# Editing a minibinder against ribonuclease VapC

The target was VapC, an RNA-cutting toxin from the Terrabacteria group, and the binder was an 84-residue miniprotein.

Target sequence, possibly a single domain: MRAVFVDTSALVALKNKSNTNHLEASRCFQELLATGTRLITTNFVFDETYTLLQRRMNHEVAVEFGKTLRASEIIRYLRITKELEDKAWEIAVKYKDKSFSFTDCTSFAVMESLGIREAFAFDECFGQFGLQVVP

Starting binder: RSFFNRELENVDVDELGIDEDDVDDDENEAKNRLLMRLYRRLMRPVLRFLGGSEDDEDGEEAYRAGEEVTRRAFREAVREKLRQ

Here is the predicted structure of the unmutated complex.
Amino acid sequence: MRAVFVDTSALVALKNKSNTNHLEASRCFQELLATGTRLITTNFVFDETYTLLQRRMNHEVAVEFGKTLRASEIIRYLRITKELEDKAWEIAVKYKDKSFSFTDCTSFAVMESLGIREAFAFDECFGQFGLQVVP
Amino acid sequence: RSFFNRELENVDVDELGIDEDDVDDDENEAKNRLLMRLYRRLMRPVLRFLGGSEDDEDGEEAYRAGEEVTRRAFREAVREKLRQ
């Protein structure tokens, strides 16, 4: 079963129609759904996405995104455990030259733990970590 | 199995009065209209990710970007449900 991790950059592109990647993200999301791909994201990605939407758009959009994601049966919403947070810290320490955010490191930790090799993202960090990026 | 297979679990597709061979028959306007109403209903949660509001015209543009692929997946899921 194909599984794809959903990054902040993809969620922002989906929710912000002025984002350069909006239509490409929308197509990719629908293609992933059409092929039965399991989509996964985390509370750290939620935190980052909510904050960006509130700052760049408005409170109403950020809250609606939160309601949609938290109630979603389309994207599995994971809470980062202490074990995963510790693994993310190890990644952050190891990759000093890559400028990964801590949210990125938690995403990498989840993907390694679950054997997920593909990310839905518009951020170079996933490819820099050796993961496949869609679209 | 696609997103549509899960969404159809609680839908009585037999009420549509179609069989497996009818799913691909675009010439039956009445049956196609019923299928498209069902398809649009199932896509509503997806639109919330794309535009934030169901009434948003900009959400329609985003939805159209992937419409062909999702329509195909929907038709396949309906066929599979009818086989059950």

The site was mostly helical, including the target's H22 to T35 and E64 to L69, with I74 and I75 on a neighboring strand. All structures and binding effects here were computed, not measured. Each trial edited the binder and compared it with the best design so far, called the reference.

## Trial 1: A73M

When introduced into this binder, A73M impaired predicted binding. In helix 5, alanine had rested against target A34, and methionine reached T35 as well. However, binder F3 lost target I74 and moved its backbone hydrogen bond from target L33 to A34, suggesting that the extra bulk disturbed its neighbors. The edit was dropped.

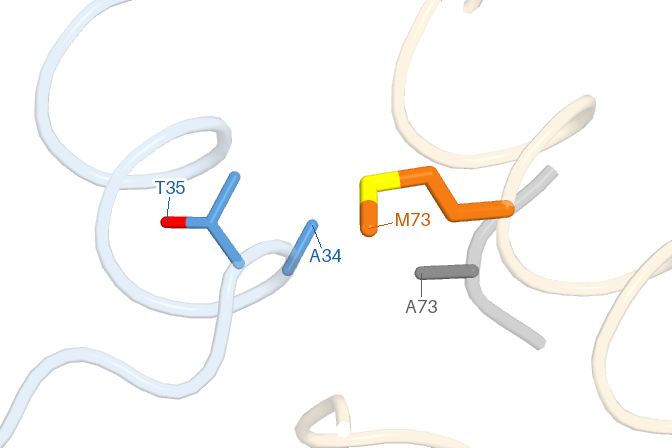
A73M beside target A34 and T35, with the old side chain gray, the new one orange and target residues blue. Here and below, any dashes link polar atoms that lie close in one sampled model; the text goes by what most predictions agree on, which may be fewer bonds.

## Trial 2: P45L

Modeling suggested that the binder lost affinity upon P45L. Proline in helix 3 had only grazed target I74, whereas leucine packed against it. That gain may have been outweighed by binder F3 slipping from target L33 to A34. Proline stayed.

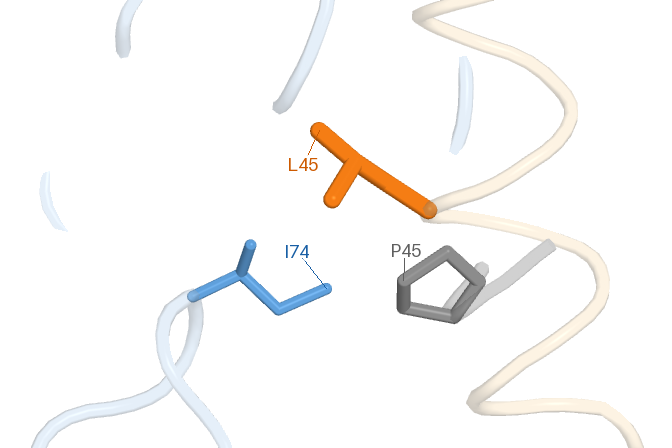
P45L beside target I74.

## Trial 3: F3M

F3M left the modeled binder about as sticky as before. Methionine in helix 1 gave up target I74 but kept the packing and backbone hydrogen bond with L33, so the aromatic ring seemed dispensable. The reference was unchanged.

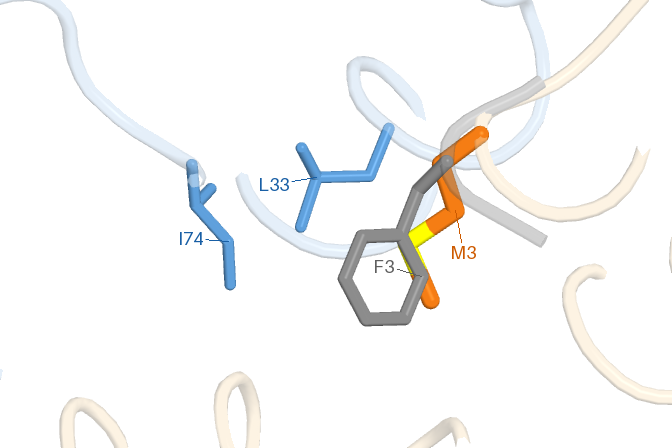
F3M with target L33 and I74.

## Trial 4: G66Q

Here's the takeaway for G66Q: predicted binding deteriorated sharply. Glycine in helix 5 had lightly brushed target Q30, and the variant could not be placed reliably on the target. There was probably no room for a long side chain, and the edit was discarded.

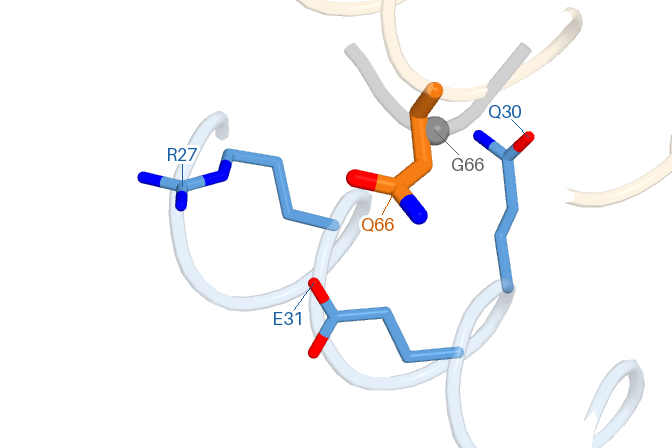
G66Q near target R27, Q30 and E31.

## Trial 5: R1F, V46T, D58E and E67D

Introduced together, R1F, V46T, D58E and E67D severely impaired predicted binding, leaving no dependable pose. Binder V46 had packed against target F29 and L33, and binder D58 had formed a salt bridge with target K17. The other two positions had been marginal. A polar threonine may have suited that greasy patch poorly, but no single edit could be blamed. None was kept.

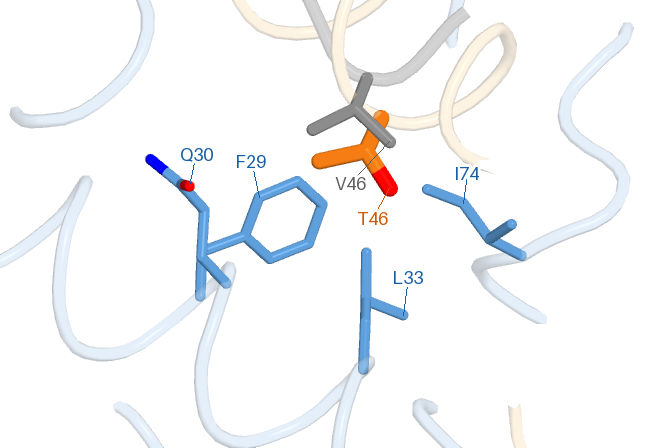
V46T with target F29, Q30, L33 and I74.

## Trial 6: S2I

With S2I, modeling pointed to a loss of affinity. Serine in the opening loop had sat against target A34, but isoleucine lay against G36. Binder F3 also lost its packing and hydrogen bond with target L33, a plausible cause of the decline. Serine stayed.

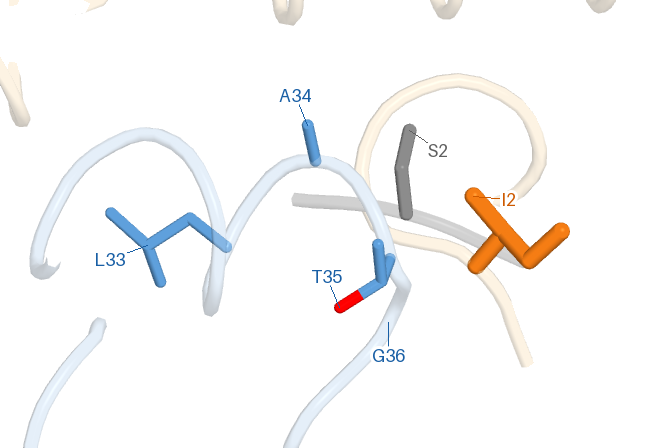
S2I along target L33, A34, T35 and G36.

## Trial 7: R48L

R48L made the binder no more or less sticky in the prediction. Arginine in helix 3 had shared a hydrogen bond involving backbone with target K15, while leucine merely skimmed K15 and T68. That bond apparently mattered little, and the reference stood.

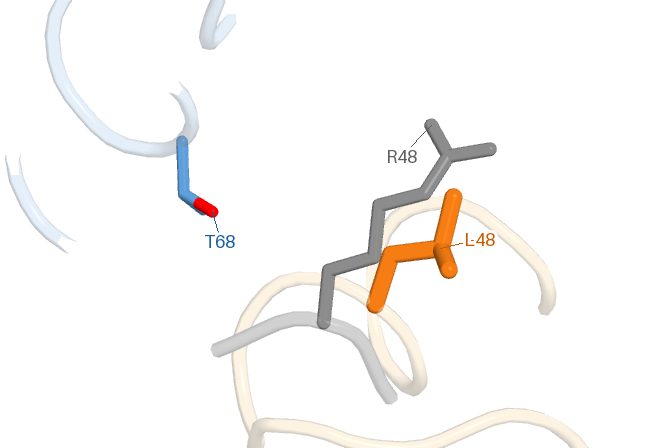
R48L beside target T68.

## Trial 8: R1Y

The takeaway for R1Y was that predicted binding held steady. Arginine at the binder's tip had grazed target G36, and tyrosine made similarly faint contact with T35 and G36. This position seemed too peripheral to matter, and the edit was not adopted.

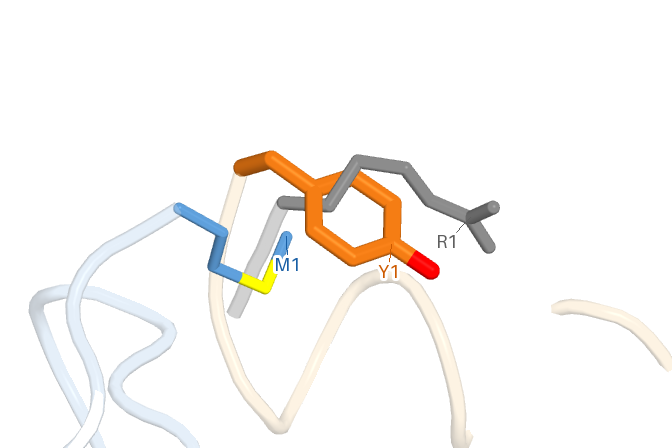
R1Y with target M1.

## Trial 9: L50M

Once introduced, L50M improved predicted binding. Leucine in helix 3 had packed against target S26, while methionine reached L14, S26, F29 and Q30. Binder M43 also met target Q30. An unbranched, flexible side chain may have followed this surface more closely. This design became the reference.

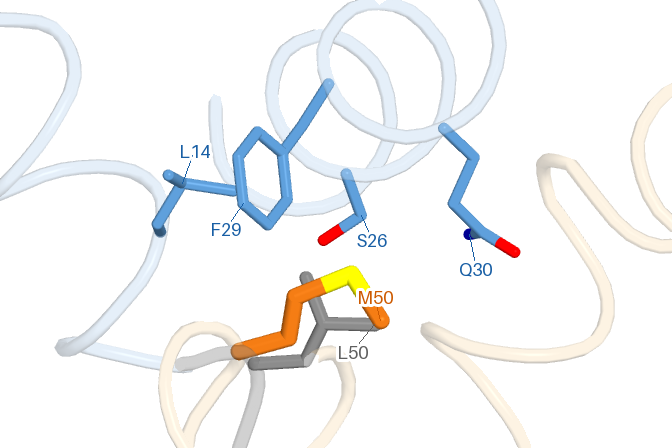
L50M among target L14, S26, F29 and Q30.

## Trial 10: R48Q

Modeling suggested that the binder retained its affinity upon R48Q. In the current reference, arginine also formed a salt bridge with target E64. Glutamine lost that bridge but kept the hydrogen bond to target K15, so the charge appeared optional. Arginine remained.

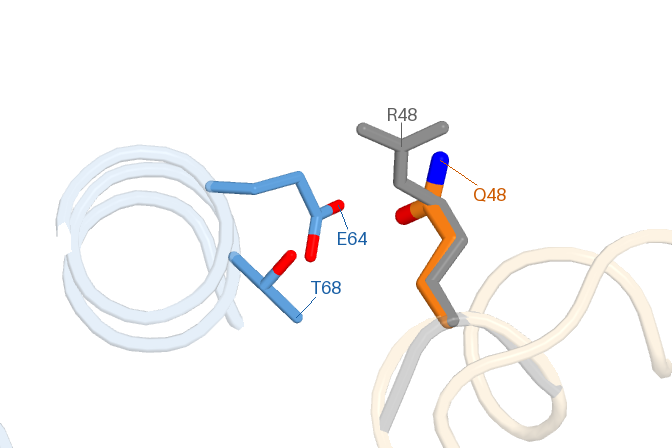
R48Q near target E64 and T68.

## Trial 11: T70M

T70M rendered the modeled binder stickier. Threonine in helix 5 had packed only against target Q30, and methionine extended to L33 and A34. Covering those nonpolar side chains probably helped, even though binder M43 lost target Q30 and binder M50 lost target L14. The edit was carried forward.

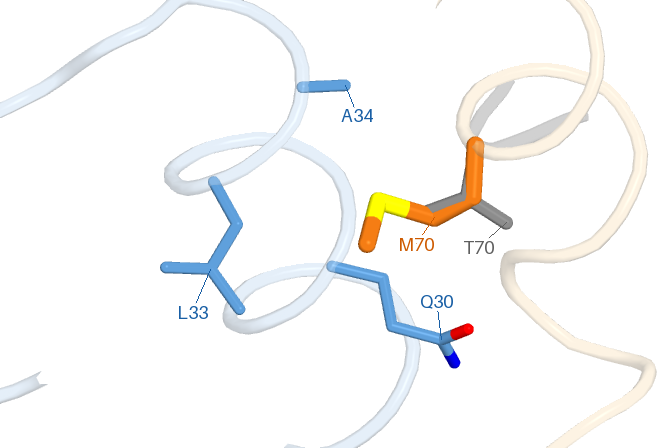
T70M with target Q30, L33 and A34.

## Trial 12: S2E, F3D, D56S and E67D

For S2E, F3D, D56S and E67D, the takeaway was a steep fall in predicted binding. No convincing pose emerged. The first two edits put negative charges where the binder had touched nonpolar target L33, A34 and I74, and D56S removed a salt bridge partner for target K17. Either could have hurt. E67D, at a glancing contact with target Q30, also appeared in trial 5 but was never tested alone. All were dropped.

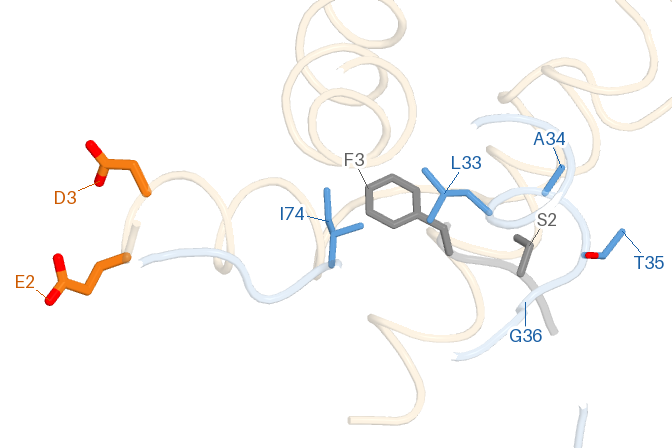
F3D and S2E, laid onto the earlier design's pose, with target L33, A34, T35, G36 and I74.

## Trial 13: R33E, V46P, F49W and G52L

Added together, R33E, V46P, F49W and G52L improved predicted binding. In helix 3, tryptophan kept phenylalanine's contacts with target F29, T68, L69, S72, I74 and I75, and added L11 and F65. It also hydrogen-bonded to target S72, as its ring NH allows. Proline at 46 kept target L33 and traded F29 for I74.

Binder position 33 made no lasting contact either way, and the new L52 only brushed target K17. Binder R48 gained links to target E64 and T68. Fuller occupation of the hydrophobic pocket was a tempting explanation, but no edit was isolated. All four entered the reference.

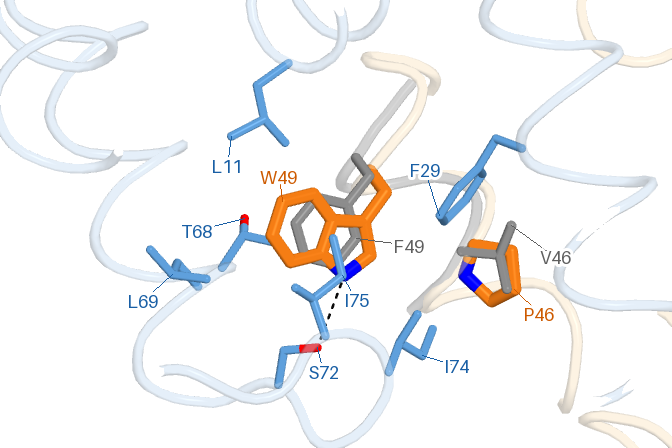
F49W and V46P with target L11, F29, T68, L69, S72, I74 and I75.

## Trial 14: M50L

Upon M50L, the binder lost modeled affinity. Both side chains packed against target S26, F29 and Q30, so the contacts did not explain the difference. The result nevertheless agreed with trial 9, and methionine stayed.

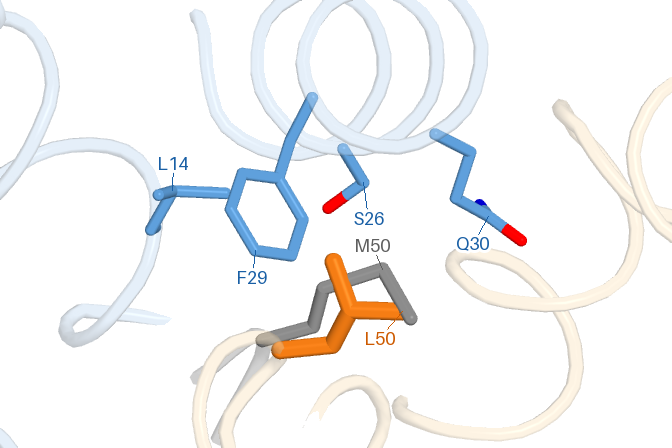
M50L among target L14, S26, F29 and Q30.

## Trial 15: L52P

L52P made the binder less sticky in the prediction. Proline packed against target K17, which leucine had only brushed, and binder G51 gained hydrogen bonds to target L14 and K15. However, binder R48 lost target T68, and binder W49 lost its hydrogen bond to target S72. A stiffer loop may have shifted the end of helix 3. The edit was dropped.

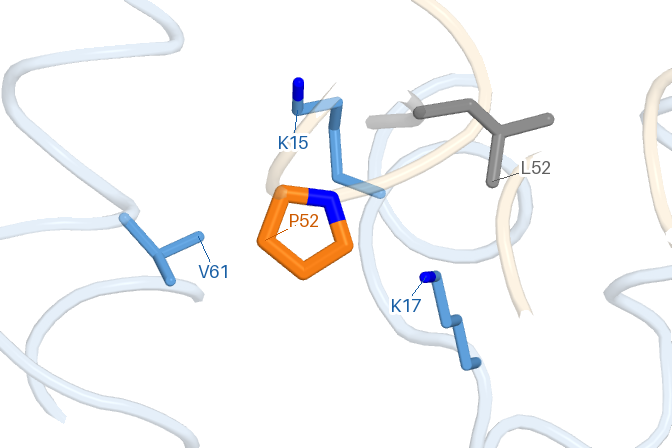
L52P, with the old binder laid onto the new pose, near target K15, K17 and V61.

## Trial 16: E61R

The takeaway for E61R was weaker predicted binding. Glutamate in helix 5 had packed against target L23, which arginine scarcely reached. Lost packing may have contributed, as may a positive charge near the target's R27. Glutamate stayed.

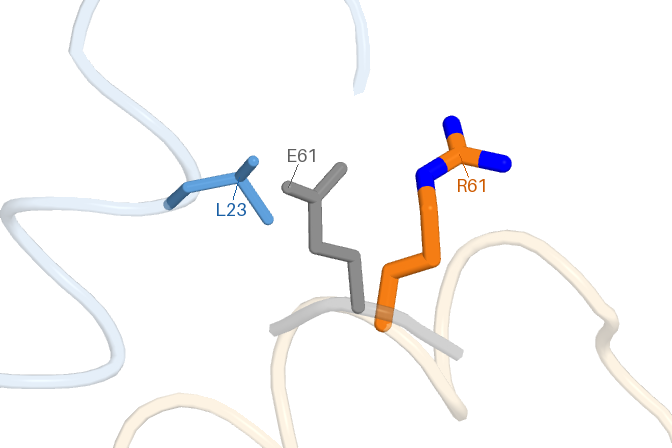
E61R beside target L23.

## The best design

The design from trial 13 was best overall, carrying R33E, V46P, F49W, L50M, G52L and T70M. Its predicted binding was far better than the starting binder's, and its interface was modeled with confidence.

Final binder: RSFFNRELENVDVDELGIDEDDVDDDENEAKNELLMRLYRRLMRPPLRWMGLSEDDEDGEEAYRAGEEVMRRAFREAVREKLRQ

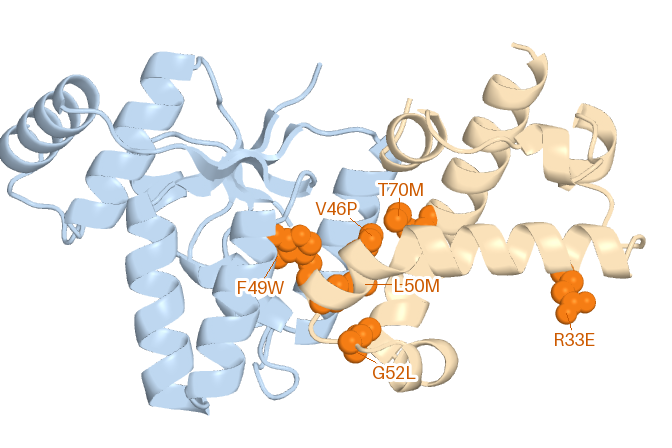
The final complex, with the target pale blue, the binder pale orange and side chains that differ from the start as orange spheres.

## What this target wants

The predictions favored nonpolar coverage from helices 3 and 5. The clearest preferences were methionine at binder position 50, against target S26, F29 and Q30, and at 70, against target Q30, L33 and A34. A large aromatic at 49 occupied the pocket around target F29, L69 and I75, with nonpolar 46 alongside, although tryptophan and proline were tested only within a group.

At the edges, the models favored a hydrophobic binder residue 3 on target L33 and glutamate over arginine at 61. An acidic binder residue near target K17 persisted, while positions 1 and 48 tolerated single edits.

Extra contact was not always rewarded. The predictions argued against bulk at binder position 66, proline at 52, and the larger residues tried at 2, 45 and 73, each of which loosened the hold of binder F3 on target L33 or I74.